# Fitting an antibody to a sigma-70 family helical surface

How can a binder cover hydrophobic side chains that lie among charged ones? Burying a leucine is usually rewarding, while burying a neighboring carboxylate costs it its water. The site studied here poses this problem with helices and loops from an actinomycete RNA polymerase sigma factor of the sigma-70 family. All structures and binding effects below are inferred by computation, not observed.

Target sequence: MLRSALARLKPEEREVLGLVAWEDLTVAEAGRVLDIPAGTARRLLHQARKTLRETPEVAALLRVPTT

Starting antibody Fv: VH: QVQLQESGPGLVKPSETLSLTCTVSGGSISNRIYYWGWIRQPPGKGLEWIGSIHYSGSTYYNPSLKSRVTISVDTSKNQFSLKMNSMTAADTAVYYCARGFQGLFPPPGSPPLGQFSYWGQGTLVTVSS VL: QSALTQPPSVSGAPGQRVAISCTGSSANIGAGNSAHWYQQLPRTAPKLLIYGDNIRISGVPDRFSGSQSGTSASLVITGLQPEDEADYFCQSVDNSLGAIVFGTGTKVTVL

Numbering is sequential along each chain and follows no antibody scheme. Binder residues are labeled heavy or light, and unlabeled residues are the target's. Each variant is made from the running best and compared with it.

## Variant 1: light p.Tyr51Asn

Light Tyr51, a framework residue, packs against Glu12, Leu34 and Ile36. With asparagine, predicted binding is weaker. No reliable pose emerges, but a short, neutral amide probably offers too little to replace the ring's contacts.

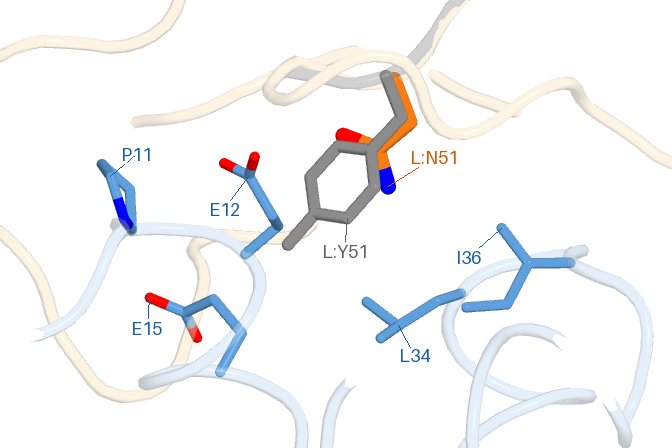
Light p.Tyr51Asn, superposed on the earlier pose near Glu12, Leu34 and Ile36, with the old side chain gray, the new one orange and target residues blue. These views use one predicted model apiece and draw its polar contacts as dashes; only those that persist from model to model count as bonds in the text.

## Variant 2: heavy p.Leu104Ile

Heavy Leu104, in CDR-H3, rests on Gly18 and Glu23. Its isomer leaves predicted affinity about the same. Isoleucine keeps Gly18 and loses Glu23, suggesting that the latter contact matters little. The starting design remains the running best.

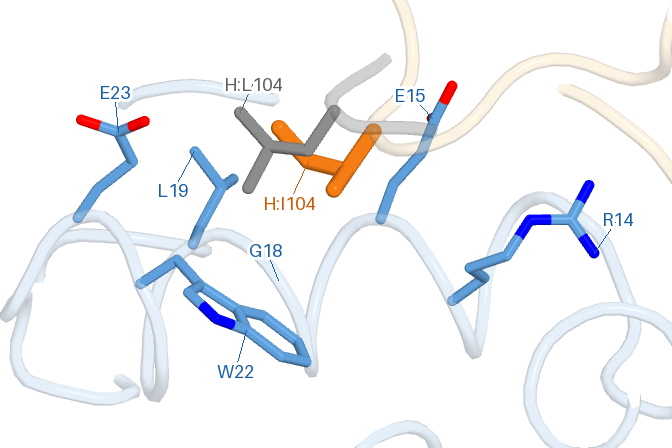
Heavy p.Leu104Ile with Gly18, Leu19 and Glu23.

## Variant 3: light p.Tyr51Lys

Lysine now replaces the ring lying against Glu12, Leu34 and Ile36. Predicted affinity is higher, and this becomes the running best. Light Lys51 packs on Glu12 and forms a salt bridge with Glu15. Nearby, light Ser34 gains a hydrogen bond to Glu12, and light Asp53 no longer crowds that like charge. A long, positive side chain plausibly suits this acidic patch, supplying reach and charge that asparagine lacks.

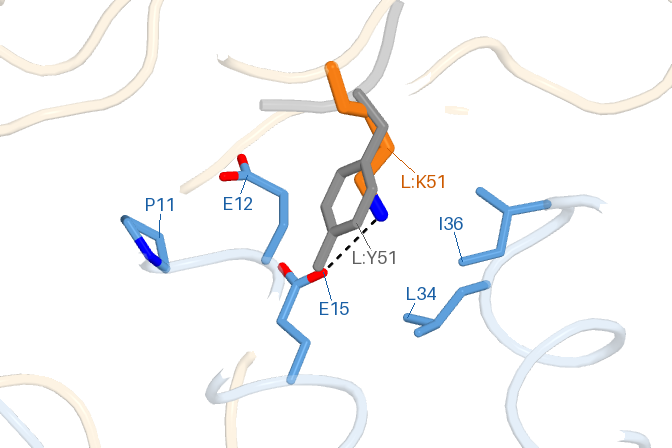
Light p.Tyr51Lys with Glu12, Glu15, Leu34 and Ile36.

## Variant 4: heavy p.Gly103Pro

Heavy Gly103, in CDR-H3, has no stable contact with the target. Proline is computed to be favorable and is carried forward. It makes no stable contact either, so the gain may come from its ring restricting the backbone and lowering the cost of ordering the loop.

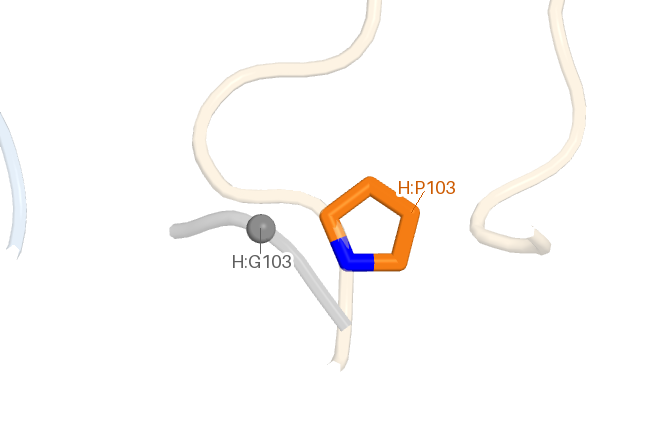
Heavy p.Gly103Pro, with no target residue near enough to draw.

## Variant 5: heavy p.Leu104Ile

In the proline-containing loop, heavy Leu104 touches only Gly18. Isoleucine again makes little difference to predicted binding and is not kept. It adds Leu19 while heavy Ile33 loses that residue, perhaps an even trade.

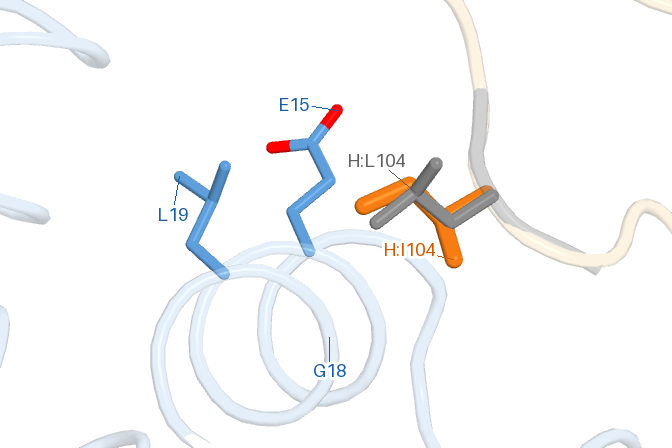
Heavy p.Leu104Ile with Glu15, Gly18 and Leu19.

## Variant 6: heavy p.Ser110Gly

Heavy Ser110 is another CDR-H3 residue without a lasting target contact. The glycine variant is predicted to bind more weakly. Glycine also stays clear of the target, but heavy Leu104 shifts from Gly18 to Trp22. Added flexibility may unsettle the loop.

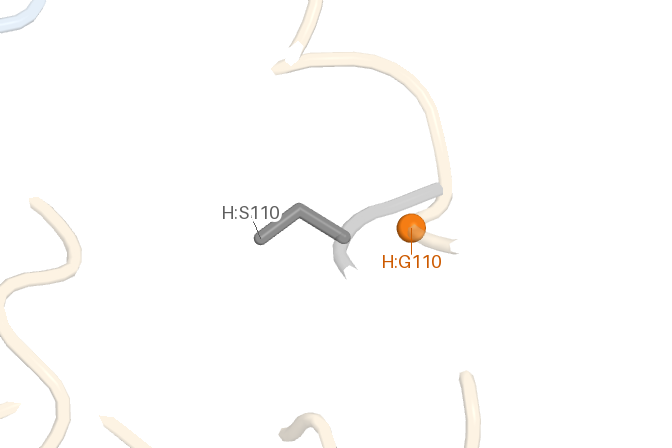
Heavy p.Ser110Gly, with no target residue in drawing range.

## Variant 7: heavy p.Phe105Asp

Heavy Phe105, in CDR-H3, packs against Leu6 and Trp22, and its backbone hydrogen-bonds to Arg14. With aspartate, predicted affinity is far lower. The new residue holds no steady contact, and heavy Leu104 leaves Gly18. A small carboxylate is presumably unable to cover the hydrophobic patch and better off in water.

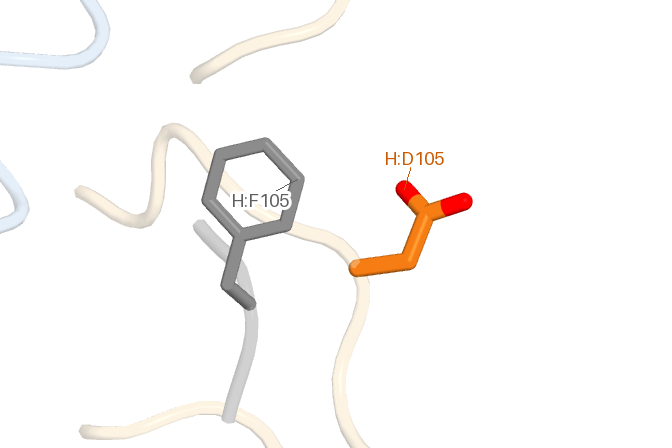
Heavy p.Phe105Asp, with the old binder superposed on the new pose and no target residue near enough to draw.

## Variant 8: heavy p.Tyr34Arg

Heavy Tyr34, in CDR-H1, lies against Val33. Arginine here is computed to be unfavorable. It hydrogen-bonds to the Val33 backbone but gives up the packing, and other contacts lapse, including that of light Lys51 with Glu12. The new bond apparently fails to offset these losses.

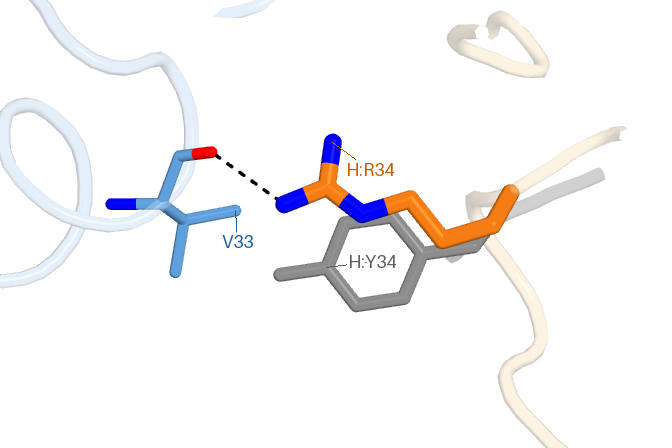
Heavy p.Tyr34Arg beside Val33.

## Variant 9: light p.Gly52Ser

Light Gly52, in CDR-L2, only grazes Glu12. Serine makes predicted binding much weaker. It packs on and hydrogen-bonds to Glu12, which also gains a salt bridge with light Lys51. However, the hydrogen bond from light Ser34 to Glu12 and the salt bridge from light Asp53 to Lys10 both disappear. Even a small side chain may disturb this polar network, or the loop may need glycine's backbone freedom.

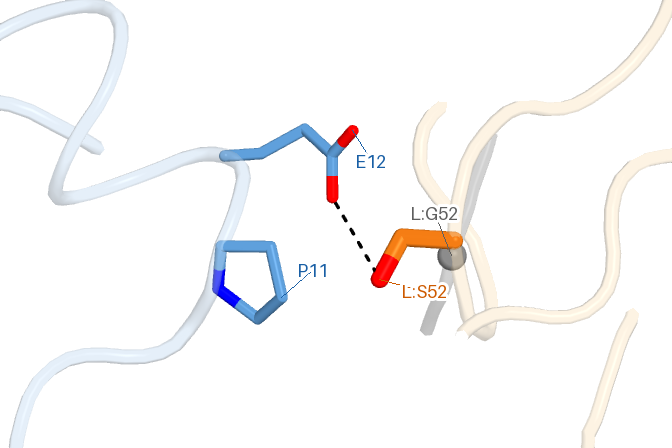
Light p.Gly52Ser with Pro11 and Glu12.

## Variant 10: heavy p.Ile33Lys

Heavy Ile33, in CDR-H1, contacts Leu19 and Glu23. Predicted affinity is lower with lysine. It packs on Leu19 and Val33 without pairing with Glu23, so its charge probably sits uncompensated beside nonpolar groups.

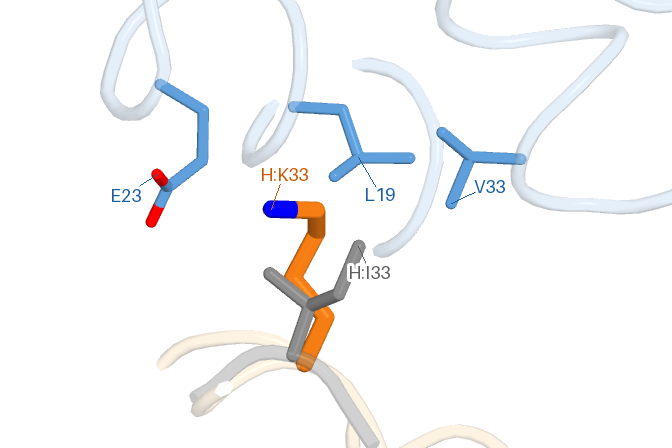
Heavy p.Ile33Lys with Leu19, Glu23 and Val33.

## Variant 11: heavy p.Tyr118Phe

Heavy Tyr118, at the end of CDR-H3, just brushes Asp35. Removing its hydroxyl leaves predicted binding essentially unchanged. Phenylalanine has no steady target contact, suggesting that the original one contributes little here. Tyrosine stays.

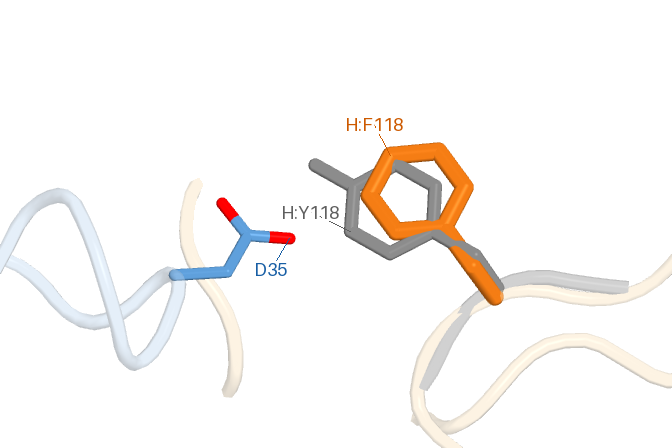
Heavy p.Tyr118Phe near Asp35.

## Variant 12: heavy p.Phe101Trp

Heavy Phe101, in CDR-H3, nestles among Glu15, Leu19, Val33 and Leu34. With tryptophan, the antibody is predicted to bind more weakly. The indole loses Val33 while keeping the other partners, so the larger ring may fit this hollow less well.

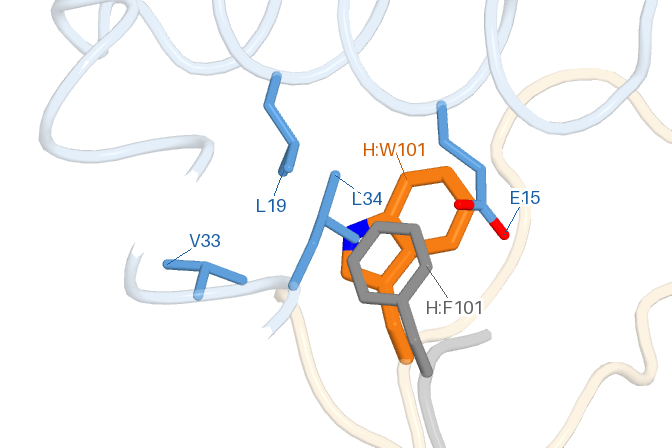
Heavy p.Phe101Trp among Glu15, Leu19, Val33 and Leu34.

## Variant 13: heavy p.Phe105Glu

Glutamate replaces the ring that covers Leu6 and Trp22, at the position whose backbone bonds to Arg14. The change is computed to be strongly unfavorable. No dependable pose is available to inspect, but the agreement with aspartate suggests that this patch needs nonpolar bulk, which neither acid provides.

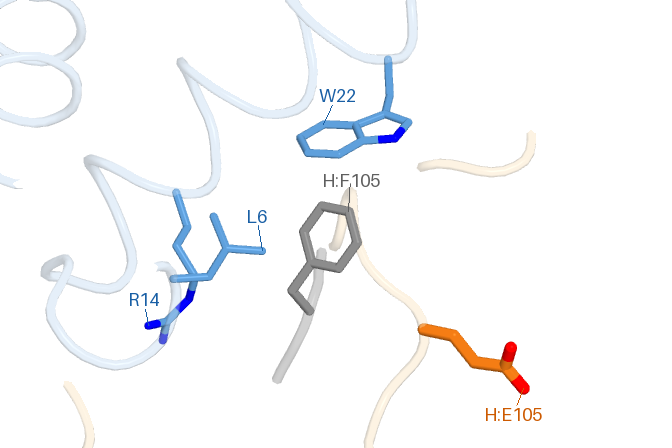
Heavy p.Phe105Glu, superposed on the earlier pose near Leu6, Arg14 and Trp22.

## Variant 14: heavy p.Ile33Tyr

Tyrosine replaces the isoleucine touching Leu19 and Glu23. Predicted binding is stronger, giving a new running best. The ring keeps both partners and extends to Leu25 and Val33. Heavy Tyr34 also gains a hydrogen bond to the Val33 backbone, and heavy Ser117 gains one to Asp35. A broad, uncharged ring likely covers this largely nonpolar surface better than isoleucine, without lysine's desolvation cost.

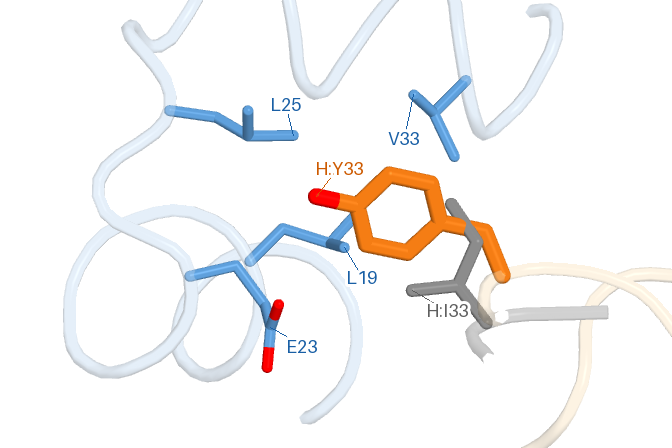
Heavy p.Ile33Tyr with Leu19, Glu23, Leu25 and Val33.

## Variant 15: heavy p.Tyr34Arg

Heavy Tyr34 now both packs on Val33 and hydrogen-bonds to its backbone. With arginine, predicted affinity is again lower. Arginine preserves both interactions and adds a salt bridge to Asp35, so the local contacts do not explain the result. The cost may lie elsewhere: light Lys51 loses its Glu12 packing, as in the earlier arginine variant, and this time its Glu15 salt bridge too.

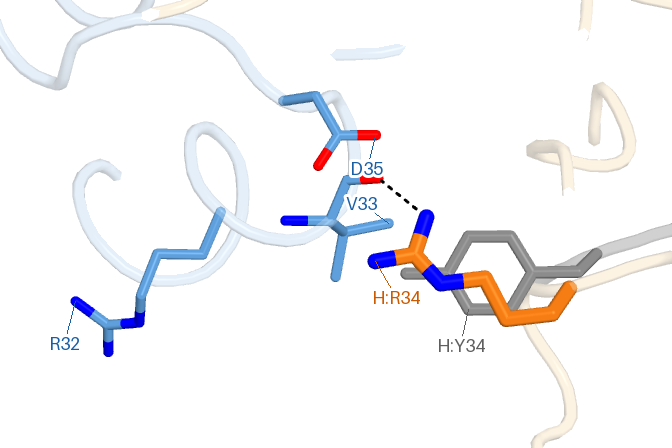
Heavy p.Tyr34Arg with the target's Arg32, Val33 and Asp35.

## Variant 16: light p.Ser58Thr

Light Ser58, in CDR-L2, hydrogen-bonds to the Asp35 backbone through its own backbone and its side chain. Threonine is computed to be about neutral and is not adopted. Both bonds persist, as expected when the hydroxyl is retained.

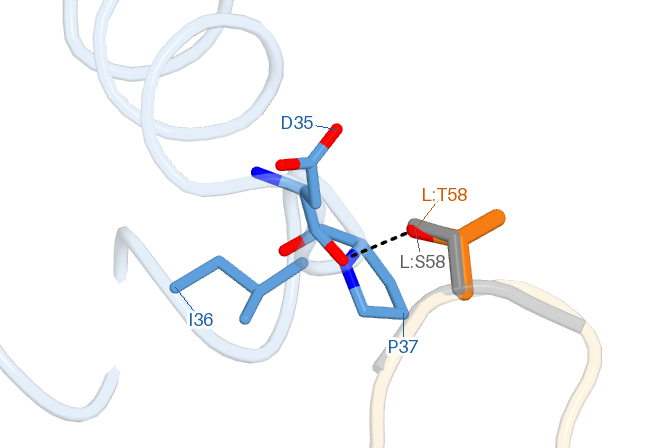
Light p.Ser58Thr with Asp35, Ile36 and Pro37.

## Variant 17: heavy p.Phe101Tyr

This change adds a hydroxyl to the ring among Glu15, Leu19, Val33 and Leu34. Predicted affinity hardly moves, and phenylalanine stays. Tyrosine keeps the packing and hydrogen-bonds to Glu15, but heavy Leu104 loses Gly18 and Leu19, and heavy Phe105 loses Leu6. Polar gains and packing losses may cancel.

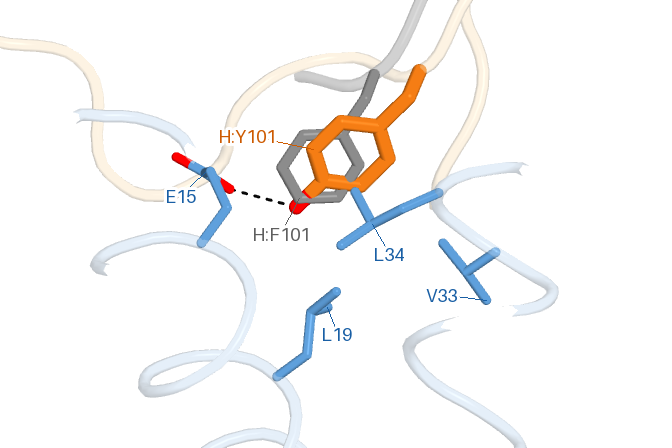
Heavy p.Phe101Tyr among Glu15, Leu19, Val33 and Leu34.

## Variant 18: heavy p.Ser117Leu

Heavy Ser117, in CDR-H3, hydrogen-bonds to Asp35. The leucine variant is predicted to bind more weakly. Leucine packs against the carboxylate-bearing residue but cannot donate a side-chain hydrogen bond, a likely poor exchange. The loop also loses contacts with Leu19 and Arg14.

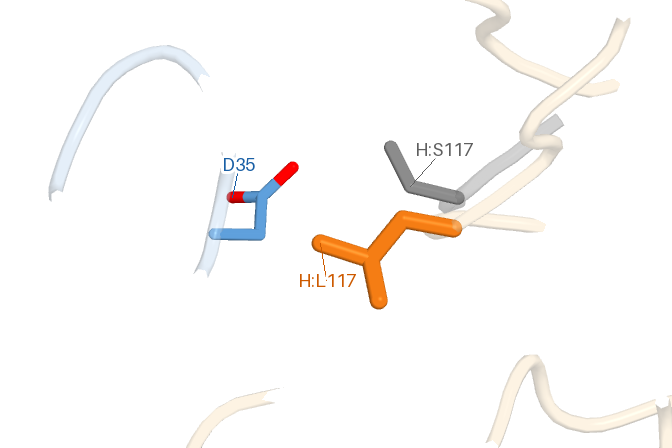
Heavy p.Ser117Leu beside Asp35.

## The resulting design

The best design overall is variant 14, carrying light p.Tyr51Lys, heavy p.Gly103Pro and heavy p.Ile33Tyr. Its predicted affinity is far higher than that of the starting antibody, and its interface is modeled with confidence.

Final sequence: VH: QVQLQESGPGLVKPSETLSLTCTVSGGSISNRYYYWGWIRQPPGKGLEWIGSIHYSGSTYYNPSLKSRVTISVDTSKNQFSLKMNSMTAADTAVYYCARGFQPLFPPPGSPPLGQFSYWGQGTLVTVSS VL: QSALTQPPSVSGAPGQRVAISCTGSSANIGAGNSAHWYQQLPRTAPKLLIKGDNIRISGVPDRFSGSQSGTSASLVITGLQPEDEADYFCQSVDNSLGAIVFGTGTKVTVL

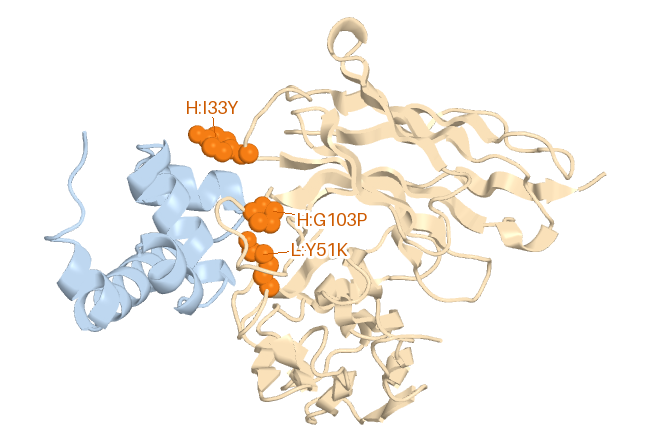
The final complex, with the target pale blue, the binder pale orange and the changed side chains as orange spheres.

## What this target wants from a binder

The predictions favor aromatic rings over the nonpolar surfaces: heavy Phe105 on Leu6 and Trp22, heavy Tyr33 across Leu19, Leu25 and Val33, and heavy Tyr34 on Val33. Heavy position 101 accepts phenylalanine or tyrosine, and heavy 104 accepts leucine or isoleucine.

Around the charged residues, they favor well-placed polar partners: light Lys51 for Glu15, heavy Ser117 for Asp35, and serine or threonine at light 58 for the Asp35 backbone. Modeled salt bridges from heavy Arg32 to Glu23 and light Asp53 to Lys10 complete the rim, though neither binder position is varied here. Loop shape also appears to matter, with proline preferred at heavy 103, serine over glycine at heavy 110, and glycine at light 52.

Above all, the predictions argue against acids at heavy 105 and against serine at light 52. They also disfavor lysine at heavy 33, arginine at heavy 34, tryptophan at heavy 101, leucine at heavy 117 and asparagine at light 51. A new hydrogen bond or salt bridge is best judged together with the contacts it displaces.